Researcher: The target is UPF0102 protein SGLAU_24215 from Actinomycetes.

Target sequence: MNTHLARGALGRYGEELAARRLADAGMTVLERNWRSGRAGEIDIVARDGDALVVCEVKTRRAGRFQHPMAAITPVKAARLRRLAERWLQEHGGAPPGGVRIDLVGVVLPHRGAPVVEHARGVA

Starting minibinder sequence: MTVKELVKKAYLEYKNGKISREEFLKKLEEFKDYPKNKDEKKFFYYFFALFFMGPSHELLESFFKIFD

Predicted complex (target, then binder):
């Protein structure tokens, strides 16, 4: 198995698990892998009540269950907010509840079921 | 039978010891051209990657439920 192909597939599977987790939490998934030209990409755009949610997904392969989720850096958060503004301009403007940045961590372990953790409002 | 059903059946035969790992891998190779639509191609793509990363049965069973 080509390691690069396996890594790409695992990342996309992790994003599918993340989208399912957000939907199960009552959110509406609006976009997956939305690109704004050269400005970048948002992994998931979702609506949670009155808020627009920009969700970053981090997928890891782990041999053990012991990986804390990494925080989103201030630089990354600023970039995600700029991308969200571009999305909003294409989709009817600012939501009443503003923009929230969430993180979903996905661990695809060698043993056991996937671990999916959803952190709301991480930035 | 769909490629999803074929892969799941072959995997259960392998898991239950009815066929060897080599026999199972031959079946997967045989099935690689069977997907007929984007969903079936995505299923096969993810299954293949998950299987070769060395999974537990629980991880693959979770995967099957998601695509059921």
């Amino acid at each position: 198995m080509n390691t690069h192909l396996a890594r790409g597939a695992l990342g996309r599977y992790g994003e599918e698990l993340a989208a399912r987790r957000l939907a199960d939490a009552g959110m509406t998934v609006l976009e997956r892998n939305w690109r704004s030209g050269r400005a970048g990409e948002i992994d998931i755009v979702a609506r949670d009540g009155d808020a627009l949610v920009v969700c970053e997904v981090k997928t890891r392969r782990a041999g053990r269950f012991q990986h804390p989720m990494a925080a989103i850096t201030p630089v990354k958060a600023a970039r995600l907010r700029r991308l969200a503004e571009r999305w909003l301009q294409e989709h009817g403007g600012a939501p009443p509840g503003g923009v929230r940045i969430d993180l979903v961590g996905v661990v695809l372990p060698h043993r056991g079921a996937p671990v999916v953790e959803h952190a709301r409002g991480v930035a | 039978m769909t490629v999803k059903e074929l892969v799941k059946k072959a995997y259960l035969e392998y898991k239950n010891g009815k066929i060897s790992r080599e026999e199972f891998l031959k079946k997967l190779e045989e099935f690689k051209d069977y997907p007929k639509n984007k969903d079936e191609k995505k299923f096969f793509y993810y299954f293949f990657a998950l299987f070769f990363m060395g999974p537990s049965h629980e991880l693959l069973e979770s995967f099957f439920k998601i695509f059921d």

Modeller: All structures and binding outcomes here are computed predictions, not experimental measurements.

Researcher: What does Ala49Arg do in the binder's third helix?

Modeller: Predicted affinity decreases, so the starting design stays as the parent. Neither sequence is placed on the target with confidence, so contacts cannot explain the cost of this long, charged side chain.

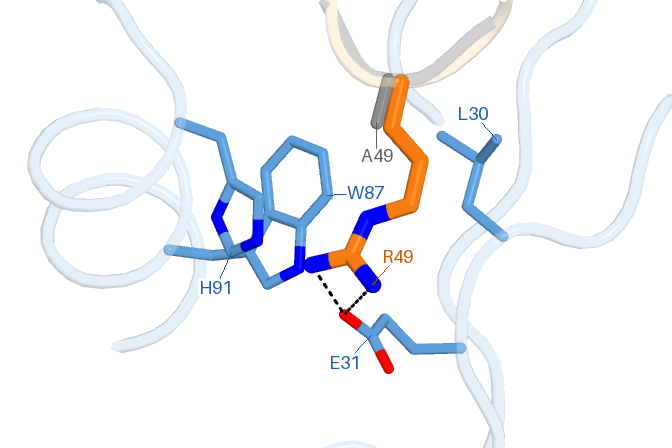
Ala49Arg, with the old binder laid onto the new pose near target Leu30, Glu31, Trp87 and His91; old side chains are gray, new ones orange and target residues blue. These views use one predicted model apiece and draw its polar contacts as dashes; the text counts only contacts that most of the models share.

Researcher: And Met53Ile, further along that helix?

Modeller: It scores about level with the parent and is not kept. A flexible hydrophobic side chain becomes a branched one, and the binding position remains uncertain.

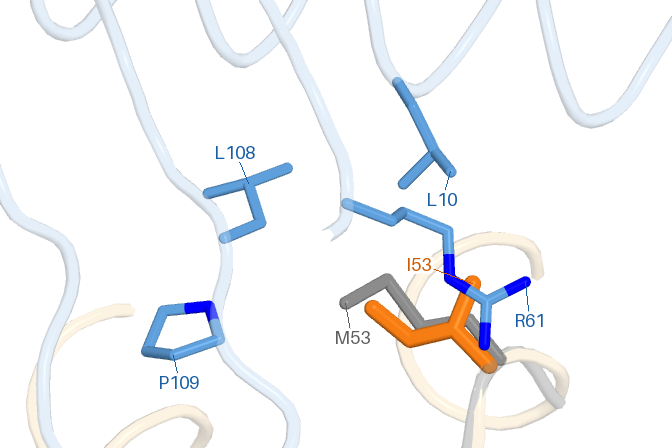
Met53Ile with target Leu10, Arg61, Leu108 and Pro109.

Researcher: How does Leu50Tyr fare, also in helix 3?

Modeller: This variant scores below the parent. Tyrosine adds bulk and a hydroxyl, but without a reliable arrangement of the chains, the cause is unclear.

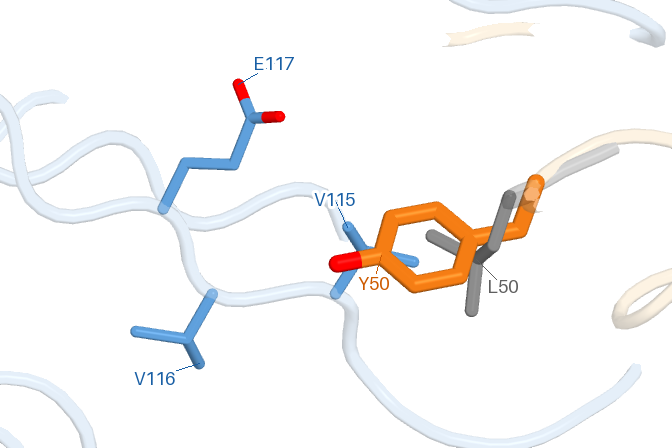
Leu50Tyr, with the old binder overlaid on the new pose beside target Val115, Val116 and Glu117.

Researcher: What about Phe63Val in helix 4?

Modeller: Predicted binding is reduced, and phenylalanine stays. Valine is much smaller, though there is still no trustworthy interface in which to interpret the change.

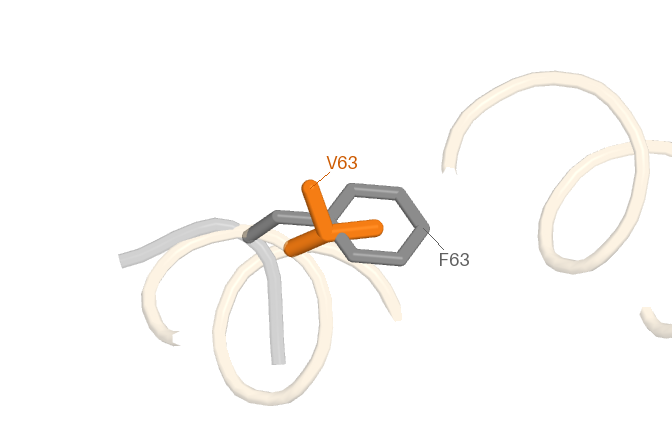
Phe63Val, with the old binder overlaid on the new pose and no target residue near enough to draw.

Researcher: What happens with Tyr45Glu in helix 3?

Modeller: Predicted affinity increases, and this variant becomes the parent. The binder now docks confidently, with Glu45 resting against target Ala9 and forming a salt bridge with target Arg12. That charge pairing, unavailable to a neutral tyrosine, plausibly fixes the binder's position along the target helix.

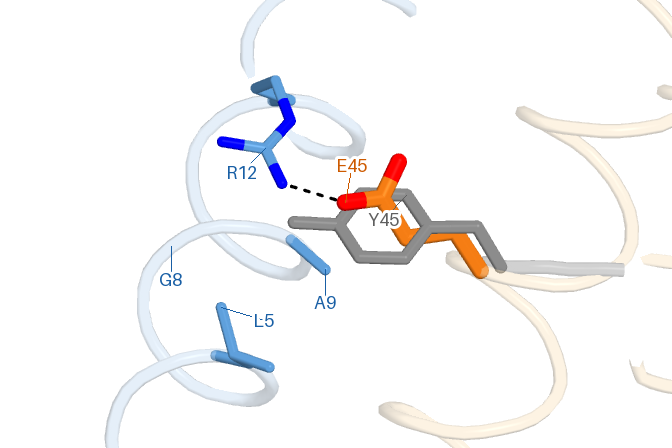
Tyr45Glu with target Leu5, Gly8, Ala9 and Arg12.

Researcher: With Glu45 in place, what does Met53Ala do?

Modeller: It scores below the new parent. Met53 lies against target Leu10, Arg61 and Leu108, and its backbone hydrogen-bonds to target His110. Alanine touches only Arg61, which also takes over the backbone bond. Binder Ala49 gains contact with target Ala9, but that apparently cannot replace the hydrophobic packing against the leucines.

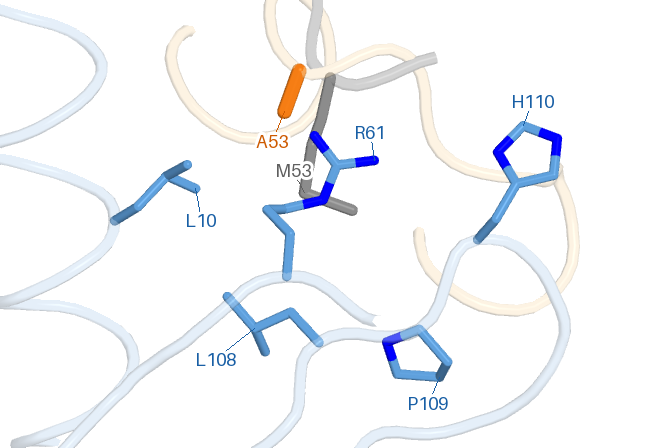
Met53Ala with target Leu10, Arg61, Leu108 and His110.

Researcher: And Ile66Ala in helix 4?

Modeller: Predicted affinity decreases sharply. Ile66 sits against target Leu17 and Arg20, whereas the alanine variant has no dependable placement at all. A methyl group is probably too short to cover the leucine and the arginine's aliphatic stem.

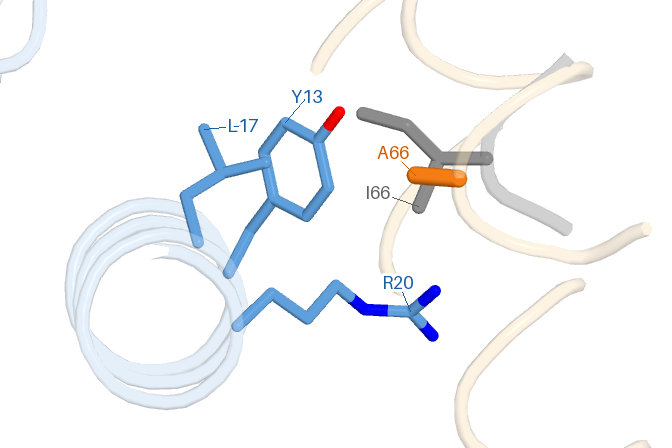
Ile66Ala with target Tyr13, Leu17 and Arg20.

Researcher: How does Phe63Arg compare with the parent?

Modeller: It scores far below. Phe63 packs against target Tyr13, and with arginine the docking becomes uncertain. A likely reason is that a charged group is costly to bury against this aromatic surface.

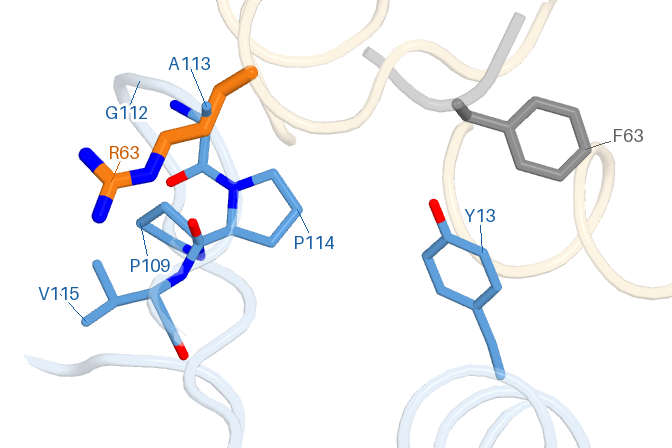
Phe63Arg, overlaid on the parent's pose near target Tyr13, Pro109 and Pro114.

Researcher: What about Ser56Arg, in the loop between helices 3 and 4?

Modeller: Predicted binding is reduced. Ser56 pairs backbone to backbone with target His110 and also hydrogen-bonds to the main chain of His110 and Gly112. Arginine touches His110 and still bonds to its backbone, but loses the pairing and the Gly112 bond. Binder Met53 loses its bond to His110 too. Serine may let the loops approach more closely.

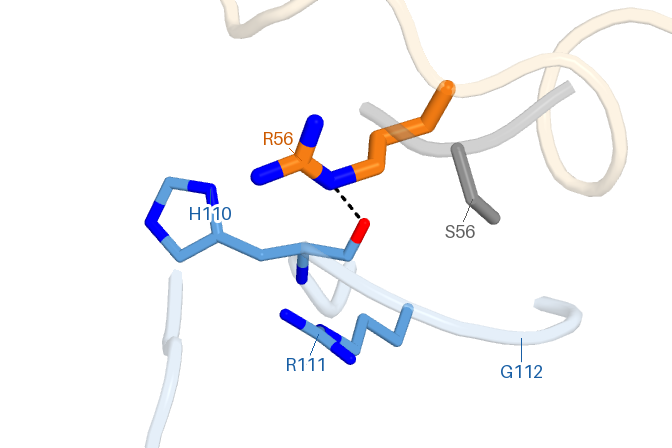
Ser56Arg with target His110, Arg111 and Gly112.

Researcher: What comes of Phe24Leu in helix 2?

Modeller: Predicted binding is improved, and Leu24 is carried forward. Neither residue contacts the target consistently, so the effect seems indirect, perhaps through repacking of the binder. Binder Glu29 gains a hydrogen bond to the backbone of target Met1, and Phe52 reaches target Asn2. Against that, binder Lys42 nears the like-charged target Arg32, and Met53 lets go of target Leu108 and His110.

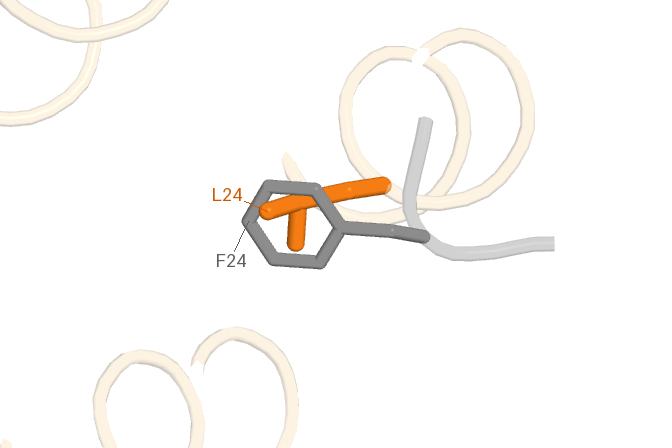
Phe24Leu, with no target residue close enough to show.

Researcher: And Leu59Phe in helix 4?

Modeller: There is a large decrease in predicted affinity. Leu59 meets target Pro109, Ala113 and Pro114, and phenylalanine adds Leu108 and Gly112. Elsewhere, however, binder Glu29, Phe52 and Met53 lose target Met1, Asn2 and Ala6, respectively. The ring may lever the binder away from the target's N-terminus.

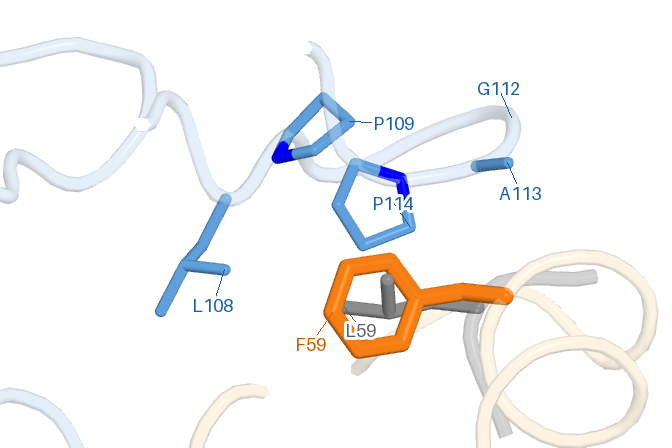
Leu59Phe with target Leu108, Pro109, Gly112, Ala113 and Pro114.

Researcher: What does Met53Tyr do?

Modeller: It scores far below the parent. Tyrosine keeps methionine's contacts with target Ala6, Leu10 and Arg61 and adds a hydrogen bond to the backbone of target Thr3. Yet binder Glu29 and Phe52 both lose target Met1. The rigid ring seems to disturb the fit, even though binder Lys42 is no longer close to target Arg32.

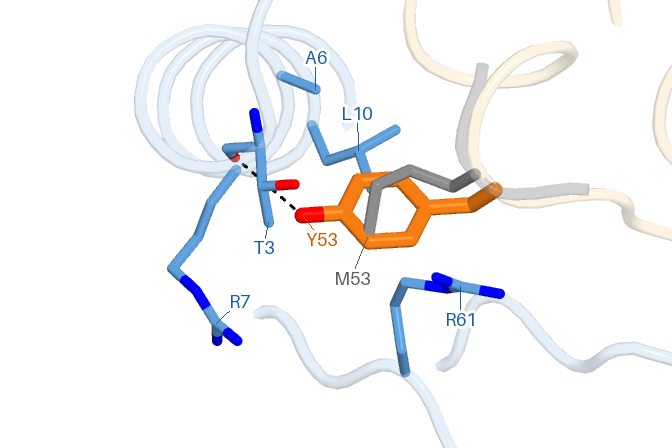
Met53Tyr with target Thr3, Ala6, Leu10 and Arg61.

Researcher: How about Ser62Gln in helix 4?

Modeller: Predicted binding is essentially unchanged, so serine remains. It touches target Ala113, and the longer glutamine also reaches Pro114, with no evident benefit.

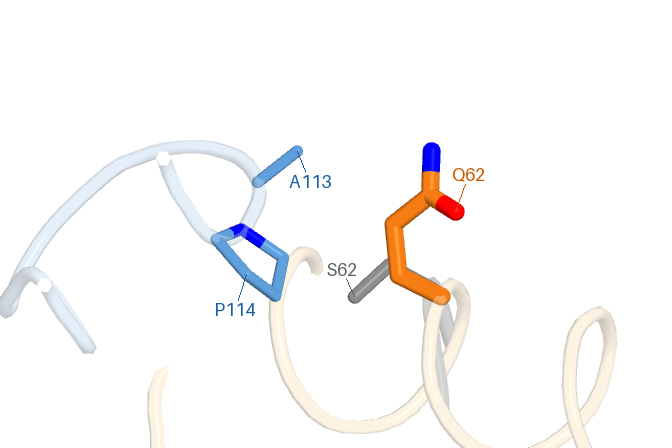
Ser62Gln with target Ala113 and Pro114.

Researcher: And Phe63Ile next door?

Modeller: This variant scores above the parent and replaces it. Isoleucine preserves the packing against target Tyr13. Binder Leu59 gains target Leu108, while Ser56 loses its packing with target Arg111, and Phe67 with Tyr13. Isoleucine may fit more snugly than the ring while staying nonpolar, unlike arginine. Valine may be too small, though its result comes from a parent with uncertain docking.

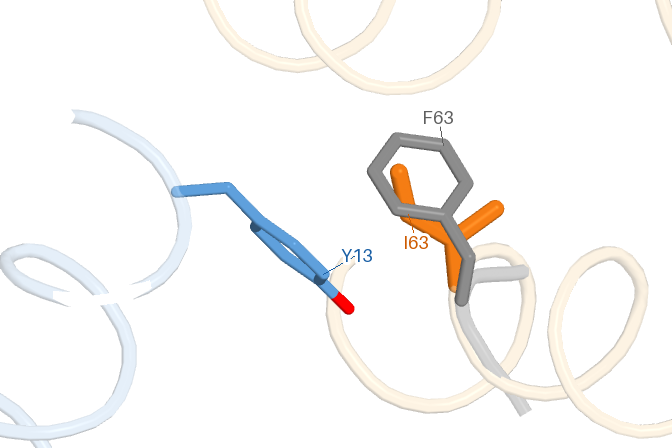
Phe63Ile with target Tyr13.

Researcher: What happens with Tyr46Gln in helix 3?

Modeller: Predicted binding is greatly reduced. Tyr46 spreads across target Arg12, Tyr13 and Glu16, and with glutamine the complex is no longer modelled reliably. A narrow polar side chain probably cannot replace that broad aromatic face.

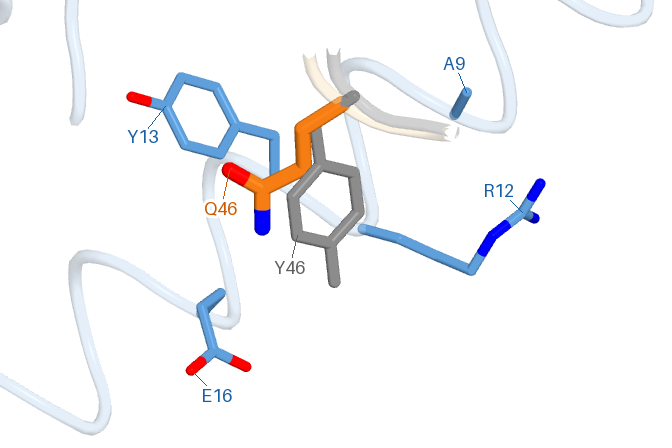
Tyr46Gln, overlaid on the parent's pose with target Ala9, Arg12, Tyr13 and Glu16.

Researcher: What about Phe67Val, near the binder's C-terminus?

Modeller: Predicted affinity decreases steeply. Phe67 only grazes target Tyr13 and Arg20, and valine makes no lasting contact. Binder Leu59 loses target Ala113, while Ser62 gains target Pro114. These modest changes hardly explain so large a loss; the ring might help support helix 4.

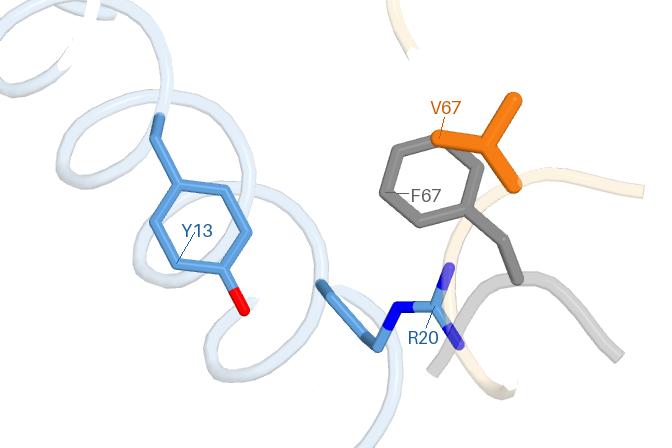
Phe67Val with target Tyr13 and Arg20.

Researcher: How does Pro55Met fare, in the loop before helix 4?

Modeller: Predicted affinity increases, making this the parent. Proline only brushes target His110, whereas methionine settles against target Arg61 and Leu108. Binder Ser56 gives up its backbone pairing with His110, and Leu59 loses target Pro109, but the reach of a flexible nonpolar side chain appears to outweigh that.

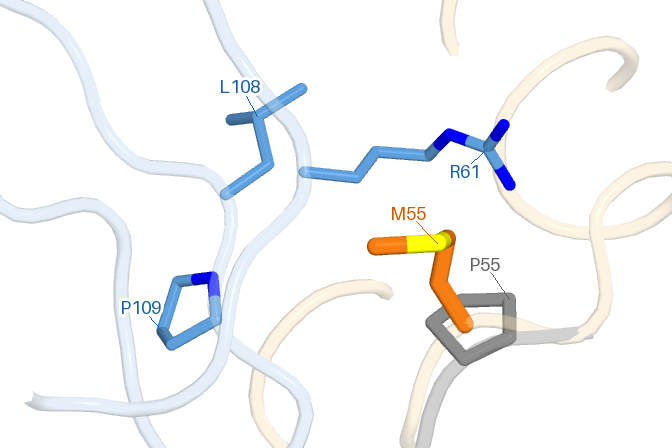
Pro55Met with target Arg61, Leu108 and Pro109.

Researcher: And Leu50Phe in helix 3?

Modeller: It scores far below the parent. Leu50 nestles against target Leu10 and Tyr13, and phenylalanine adds Ala9. Binder Ala49 trades target Leu10 for Met1, Met55 loses target Leu108, and Leu59 loses target Ala113. Although binder Ser62 gains a hydrogen bond to Tyr13 and contact with target Pro114, the extra bulk seems to displace better packing.

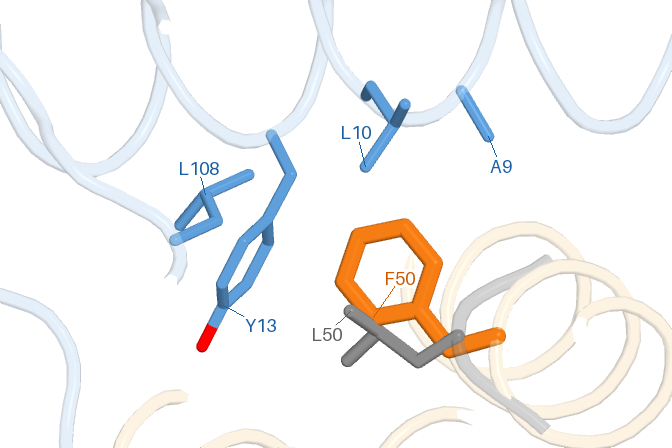
Leu50Phe with target Ala9, Leu10, Tyr13 and Leu108.

Researcher: What does Phe48Trp do in the same helix?

Modeller: Predicted binding stays about the same, and the mutation is not kept. Phe48 contacts target Met1, while tryptophan lies against target Leu5 and Ala6 instead. Binder Glu29 and Phe52 lose Met1 as well, so the gains and losses may cancel.

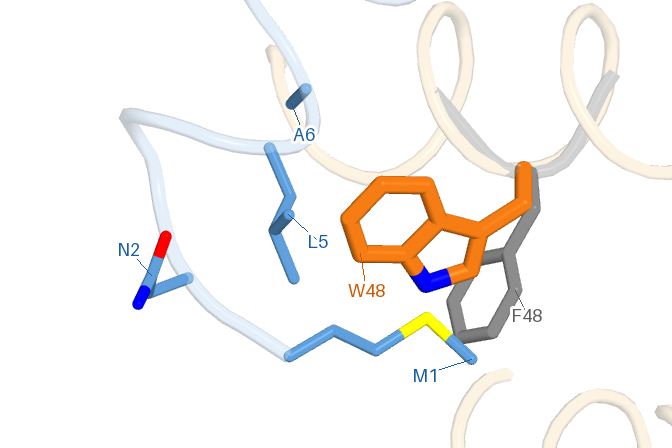
Phe48Trp with target Met1, Asn2, Leu5 and Ala6.

Researcher: Which variant ranks highest overall?

Modeller: The one combining Phe24Leu, Tyr45Glu, Pro55Met and Phe63Ile. It scores far above the start and has a confidently predicted interface.

Its sequence is: MTVKELVKKAYLEYKNGKISREELLKKLEEFKDYPKNKDEKKFFEYFFALFFMGMSHELLESIFKIFD

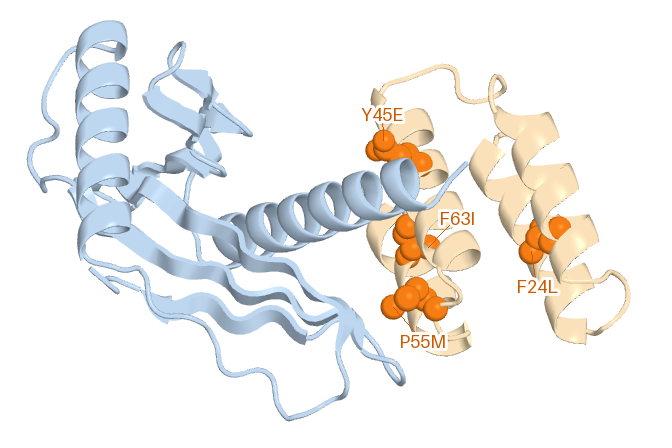
The final complex, with the target pale blue, the binder pale orange and side chains that differ from the start as orange spheres.

Researcher: What does this target want from a binder?

Modeller: The predictions favor close nonpolar packing along the target's N-terminal helix, flanked by complementary charges. Binder Glu45 pairs with target Arg12, and Lys42 with target Glu16. Beside them, the binder does best with an aromatic Tyr46 and medium-sized hydrophobic residues: Leu50 against target Leu10 and Tyr13, Met53 against Thr3, Ala6 and Leu10, Ile63 against Tyr13, and Ile66 against Leu17 and Arg20.

Around that core, they favor a flexible Met55 reaching target Arg61 and Leu108, and Leu59 covering target Leu108, Ala113 and Pro114. Binder Glu29, Phe48 and Phe52 hold the target's N-terminus, while Leu24 and Phe67 are preferred despite little or no direct contact.

They disfavor aromatic rings at binder positions 50, 53 and 59, alanine at 53 or 66, valine at 67, glutamine at 46, and arginine at 56 or 63. A larger side chain can gain local contacts and still lower predicted affinity, so each mutation is best judged across the whole interface.